Client: The target is a DNA-binding protein from Pseudomonadota: MDTEGFDPQKLHGAPPLMPWPKFAEWIGMGDEPIVVRTWLDRGYLPSQKVGKRTMVNVALLHQQLLEQEWTL

The starting nanobody, numbered sequentially, is: EVKLVESGGGLVQPGGSLRLSCAASGFTISNYPMGWYRQTPGKQRDLVADIDTKGDPYYGDSVKGRFTISRDNTKNTVYLQMNSLKPEDTAVYYCAAISTSRFLFFYWGQGTQVTVSS

Here is the predicted structure of the unmutated complex.
């Protein structure tokens, strides 16, 4: 069983927009690009186009993570 | 402890059917997108199907029309109905859950082998 987590404190100092392949490497998912691409296509991560590139909106992700209310 | 446990794999002839199950424990799946991915040796994991918290499914092109993903939040379980199986569907199938909320992370199960051959 493999589990992976991302430390949200790494969001401090990150650029506000990040190309999605760089984001995948940054969170330790560089070897799973299809998984990360699926998250983007399904709207699970905030993103925007800059030219032809899909950029993860790291600033908005950080804001969403800080403001998210967990419902269990 | 968070766990995802896949079951229902096995050997089946081409054209046959299998139903995979993914039982979750340690968390409640109702708040998380769930998915099935598959992997053959030496290759990256490939998307099979994804289902969001509202039950809206999304399929990889090679399985569309043949596979159906579903979730049963009362049983904390995700299913994959696989029909019209082909030798190309042979792989280890992994259940996955993603959380992008307070902690950006995902979980894999251990995988279940599906083999389609004569």
């Amino acid at each position: 069983m493999d589990t992976e987590g991302f430390d949200p404190q790494k969001l401090h100092g990150a650029p506000p927009l990040m190309p999605w392949p760089k984001f995948a490497e940054w969170i330790g998912m560089g070897d799973e690009p299809i998984v990360v691409r699926t998250w983007l296509d399904r709207g699970y991560l905030p993103s925007q186009k800059v030219g032809k590139r899909t950029m993860v909106n790291v600033a908005l992700l950080h804001q969403q993570l800080l403001e998210q209310e967990w419902t269990l | 402890e968070v766990k995802l446990v896949e079951s229902g794999g096995g050997l089946v002839q081409p054209g046959g059917s299998l139903r995979l199950s993914c039982a979750a424990s340690g968390f409640t799946i109702s708040n998380y997108p769930m998915g099935w991915y598959r992997q053959t040796p030496g290759k990256q994991r490939d998307l099979v199907a994804d289902i969001d918290t509202k039950g809206d499914p999304y399929y990889g092109d090679s399985v569309k029309g043949r596979f159906t993903i579903s979730r049963d939040n009362t049983k904390n379980t995700v299913y994959l109905q696989m029909n019209s199986l082909k030798p190309e569907d042979t792989a280890v199938y992994y259940c996955a859950a993603i959380s992008t909320s307070r902690f950006l992370f995902f979980y894999w199960g251990q995988g279940t082998q599906v083999t389609v051959s004569s």

Where do they meet?

Consultant: Binder CDR2 faces target R42 and Y44, CDR3 covers target W39 and the N-terminal loop, and the framework meets target E32 to T38. All structures and outcomes here are computed, not measured, and real binding may differ.

Client: The first trial makes the binder replacements I98F, F103R and F105Y. Which way does binding move?

Consultant: Predicted binding improves, making this the incumbent, the design to build on. The larger F98 keeps target W39 and Y44 and adds L45. R103 trades target W70 for F6 and D7, and Y105 adds E4. Polar side chains plausibly suit that acidic loop, but the credit is shared.

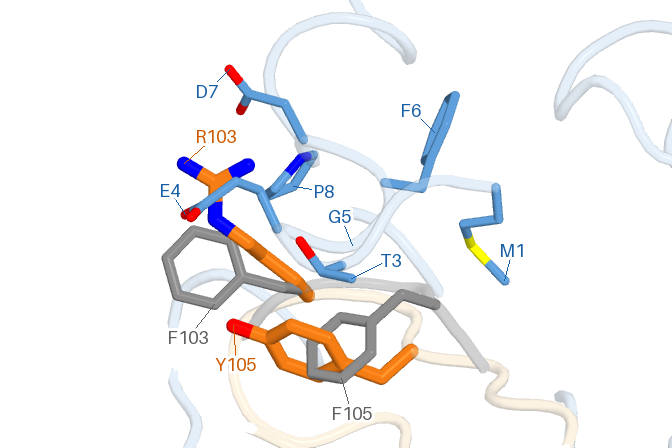
F103R and F105Y beside target E4 to P8, with old side chains gray, new ones orange and target residues blue. The close-ups each come from a single predicted structure, whose polar contacts are dashed; the text goes by what most predictions agree on, which may be fewer bonds.

Client: Y58V with F98L: better, worse or a tie?

Consultant: Far worse, by prediction. Y58 lay against target R42, and F98 against W39, Y44 and L45. The variant cannot be placed reliably, so the cause is unclear.

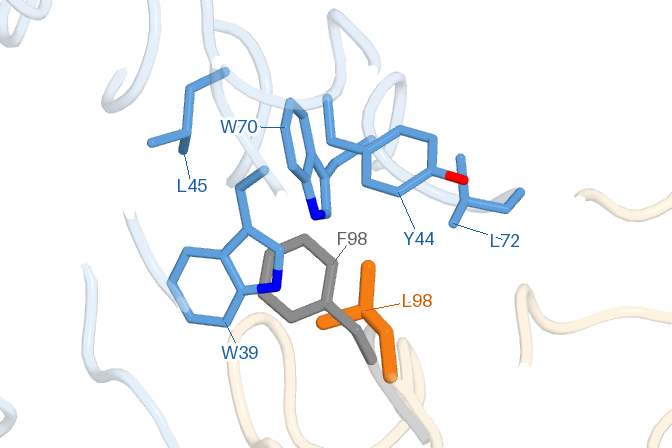
F98L near target W39, Y44 and L45.

Client: Are D56E, Y58E and R102S a help or a hindrance?

Consultant: A predicted hindrance. E56 keeps the backbone hydrogen bond to target R42, E58 adds a salt bridge there, and S102 gains a backbone bond to target Q68. However, binder R103 loses target F6 and D7, which may outweigh those gains.

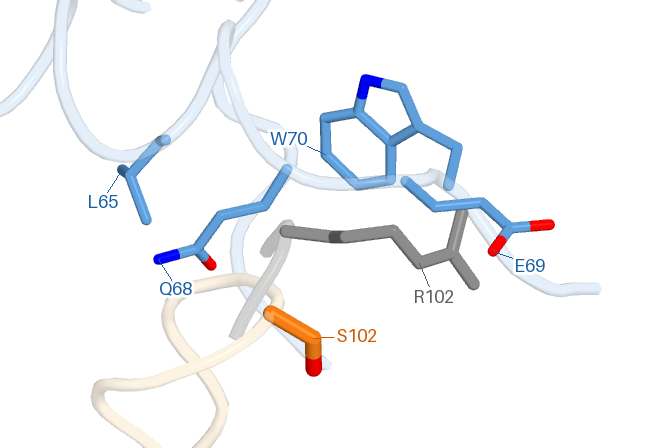
R102S near target Q68 and E69.

Client: How do P33W, D50Y and F106Y affect recognition?

Consultant: Modelled recognition suffers badly, with no dependable pose. D50Y removes the acid that paired with target R42 and hydrogen-bonded to Y44. Added bulk at binder 33 or 106 could also crowd the site.

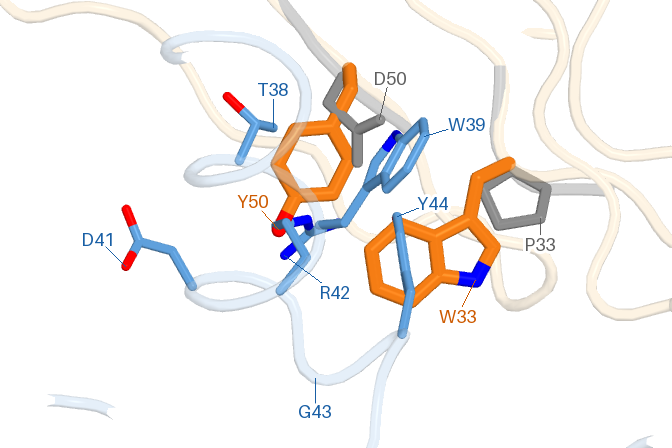
D50Y and P33W, overlaid on the earlier pose, near target R42 and Y44.

Client: What about F98W, T100Y and R102M?

Consultant: Binding is expected to deteriorate. W98 keeps phenylalanine's partners, Y100 hydrogen-bonds to target Q64, and M102 stays peripheral. Packing on target E32, D7 and T3 disappears elsewhere, perhaps because bigger rings disturb the fit.

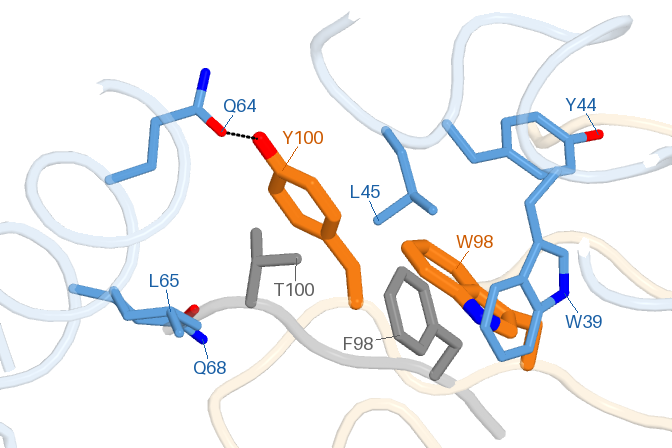
F98W and T100Y near target W39, Y44 and Q64.

Client: How would you tag D52S, R102Y and Y107S?

Consultant: Far worse in the prediction, without a credible placement. The serines remove an acid paired with target R42 and a ring resting on T3, while R102 only grazed the target. Any of the three could be responsible.

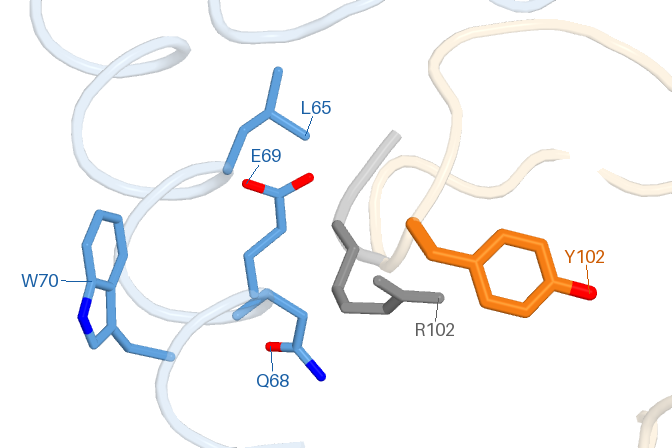
R102Y near target L65, Q68 and E69.

Client: Your verdict on D50R, T100S and Y105F?

Consultant: A large predicted hindrance, and no pose is trustworthy. D50R puts a positive charge where an acid paired with target R42, so repulsion is plausible, though that replacement is not isolated.

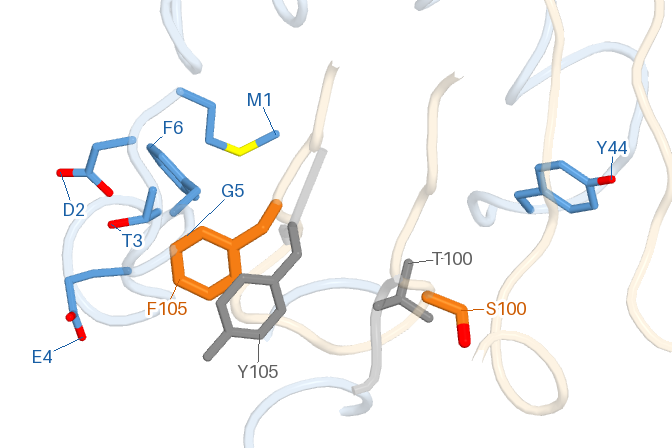
Y105F and T100S, overlaid on the earlier pose, with target E4, G5 and Y44.

Client: What happens to recognition with Y58R, F98Y and S101D?

Consultant: It is predicted to suffer. R58 pairs with target D41 but approaches the like-charged R42. Y98 trades target W39 and L45 for T38, and D101 finds no steady partner. The pose shifts, breaking binder R45's salt bridge to target E32.

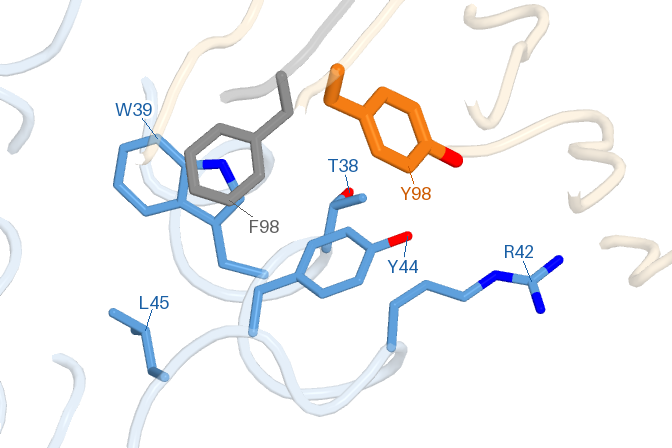
F98Y near target T38, W39 and Y44.

Client: Do Y58A and L104I move binding either way?

Consultant: No clear change is predicted, so the incumbent stays. A58 still touches target R42. I104 keeps the backbone bond to target F6 and exchanges I27, L61 and L65 for W39, one hydrophobic surface for another. Binder D52 loses its salt bridge.

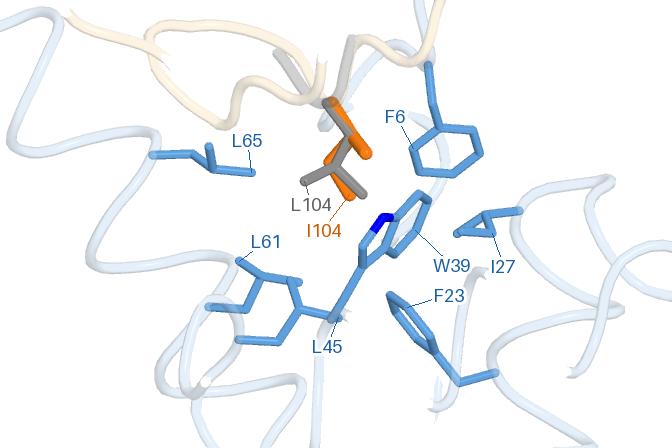
L104I among target F6, I27 and W39.

Client: How do Y58V, T100L and Y105L compare?

Consultant: A computed tie, so none is kept. V58 still meets target R42. L100 settles against target L61 and L65, where threonine made only glancing contact. But L105 loosens from the target's N-terminal loop, and binder L104 loses its backbone bond there, so gains and losses may cancel.

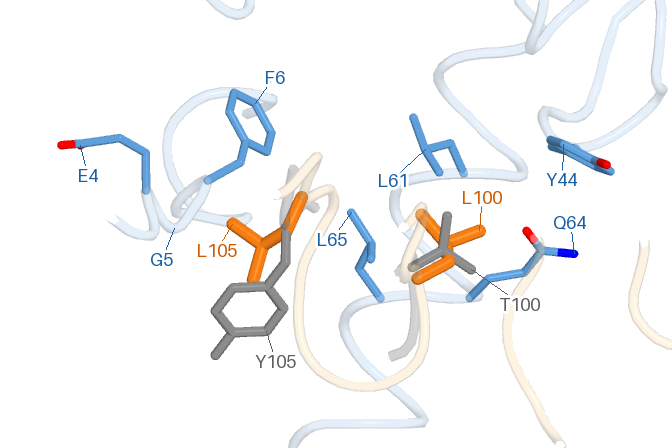
T100L and Y105L with target G5, F6, L61 and L65.

Client: Do P33A, T53I and T100L help or hinder?

Consultant: They help, by prediction, and give a new incumbent. A33 keeps target Y44, and I53 has no steady contact. L100 again reaches target L61 and L65, now with binder Y105 retained. Covering those leucines plausibly contributes, although binder F98 loses target L45.

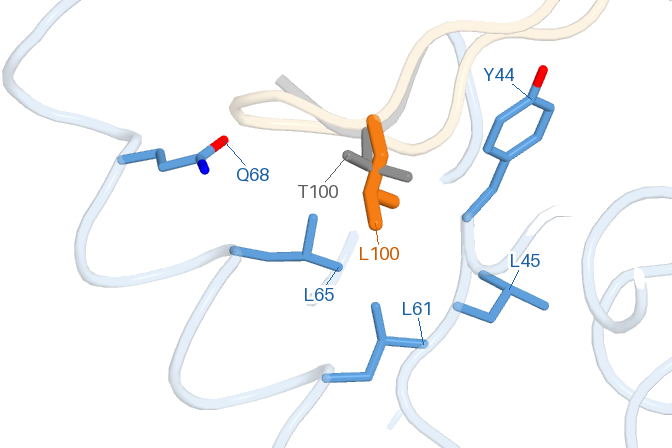
T100L near target L61 and L65.

Client: And recognition with D56S and L104I?

Consultant: Modelled recognition improves, and both join the incumbent. S56 keeps the backbone bond to target R42, which needs no acid. I104 adds packing on target M1 and F6 while retaining W39. L104I tied alongside Y58A earlier, so its own contribution is uncertain.

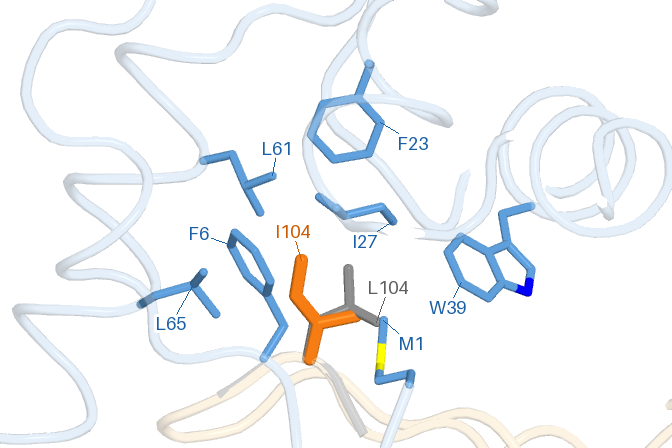
L104I beside target M1, F6 and W39.

Client: Which direction for Y58V and I104L?

Consultant: Predicted binding deteriorates. V58 still touches target R42, while L104 keeps its backbone bond to target F6 but stops packing against it. Isoleucine's branching may fit better here.

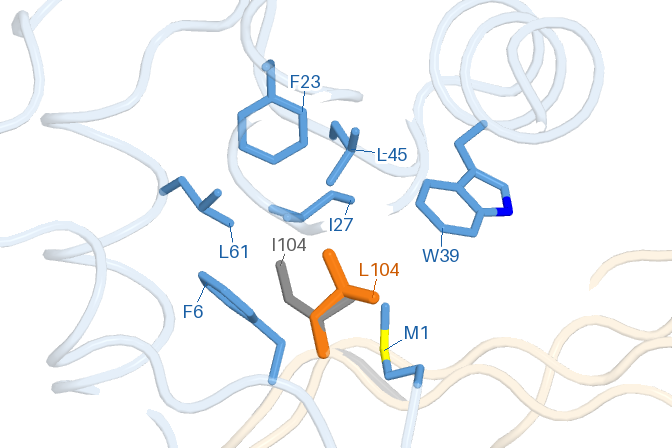
I104L beside target M1, F6 and W39.

Client: Better, worse or tied with Y58W and F98K?

Consultant: Far worse, as computed, with no reliable pose. Lysine would bring a charge where phenylalanine met target W39 and Y44, probably a costly exchange. Tryptophan might also crowd target R42.

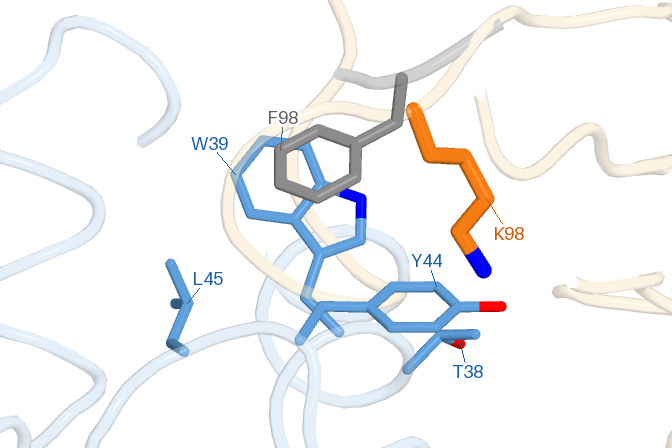
F98K, overlaid on the earlier pose, near target W39 and Y44.

Client: What is the verdict on Y58G, F98I and R103M?

Consultant: A large expected hindrance. Two rings go, along with R103's salt bridge to target D7 and hydrogen bond to the G5 backbone. No convincing pose emerges, and the causes cannot be separated.

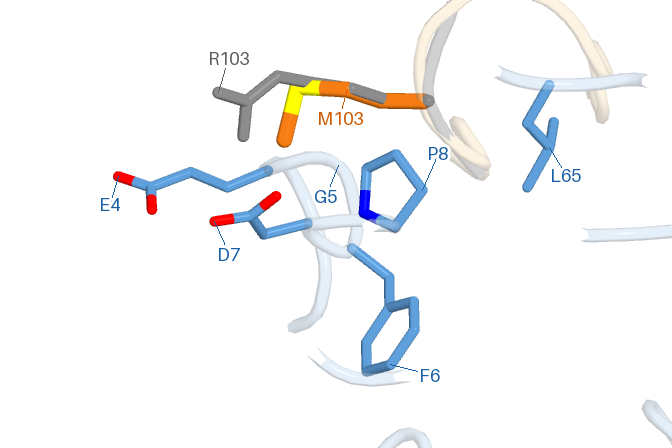
R103M near target G5 and D7.

Client: How does recognition fare with A33D, Y58R and L100I?

Consultant: It suffers greatly in the prediction. D33 hydrogen-bonds to target Y44, but I100 leaves the target's leucines for W39 and Y44, and R58 again approaches target R42. Both Y58R variants shift and lose the salt bridge to target E32, suggesting that charge repulsion displaces the binder.

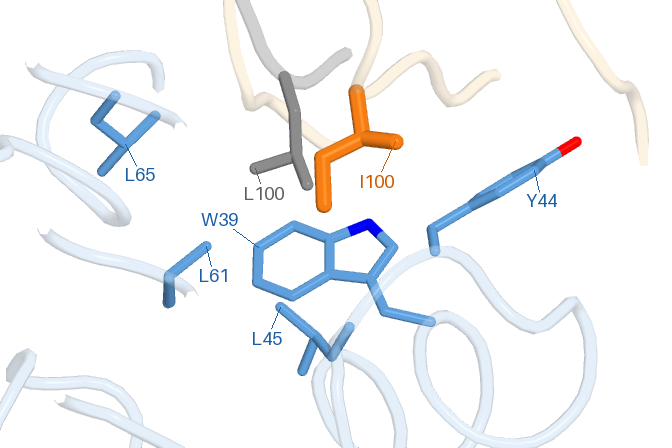
L100I among target W39, Y44, L61 and L65.

Client: What do Y58V and F98L do on this incumbent?

Consultant: Predicted binding is about unchanged, and neither is kept. V58 holds target R42, and L98 holds W39 and Y44. The same pair fared far worse earlier, so the intervening replacements may make those rings less necessary.

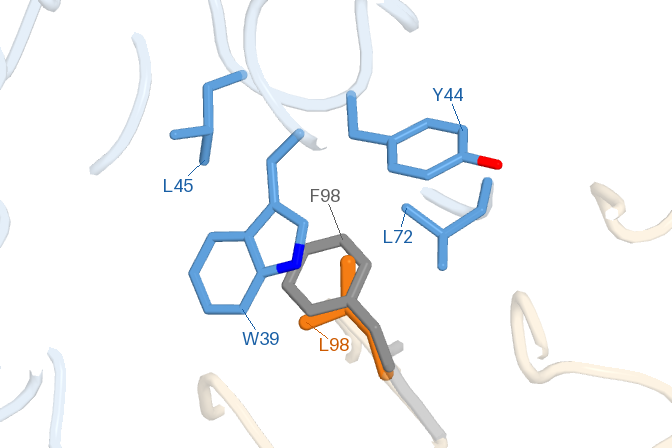
F98L near target W39 and Y44.

Client: Your tag for I104L with Y105L?

Consultant: Worse, by prediction. L104 again loses packing on target F6, and L105 merely brushes target E4 and G5, where tyrosine rested. Binder R103 also loses its salt bridge to target D7, suggesting these neighbours hold the loop jointly.

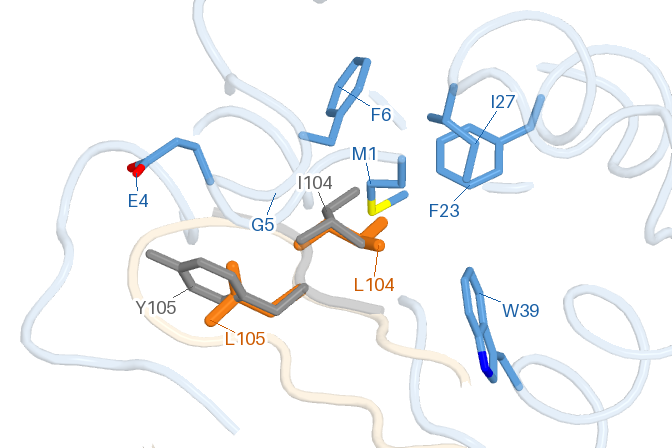
I104L and Y105L near target E4, G5 and F6.

Client: Which design is best overall?

Consultant: The incumbent from trial twelve, carrying P33A, T53I, D56S, I98F, T100L, F103R, L104I and F105Y. It is predicted to bind far better than the start, with moderate confidence in its interface. Its sequence is: EVKLVESGGGLVQPGGSLRLSCAASGFTISNYAMGWYRQTPGKQRDLVADIDIKGSPYYGDSVKGRFTISRDNTKNTVYLQMNSLKPEDTAVYYCAAFSLSRRIYFYWGQGTQVTVSS

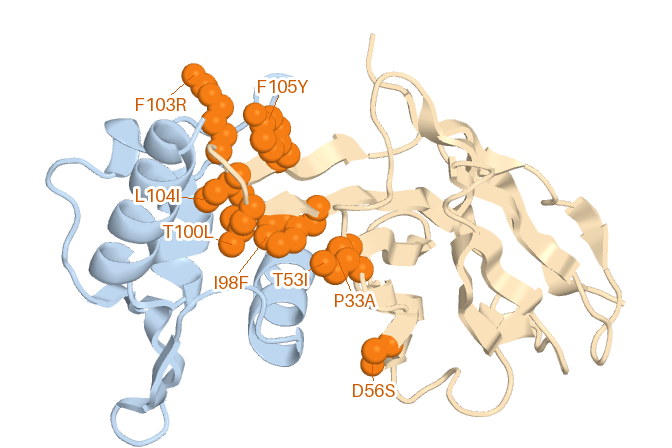
The final complex, target pale blue and binder pale orange, with side chains changed from the start as orange spheres.

Client: So what does this target want?

Consultant: The predictions favor a hydrophobic CDR3 centre: F98 on target W39 and Y44, L100 on target L45, L61 and L65, and F106 on target M29, V35 and W39. Along the target's acidic N-terminal loop, they favor positive R103, branched I104 and aromatic Y105. Binder acids D50 and D52 pair with target R42, and binder R45 with target E32.

Smaller residues at binder 58 are sometimes tolerated. The predictions discourage arginine there, lysine or larger rings at 98, and removing either acid. Since replacements always come in groups, each of these preferences remains an inference.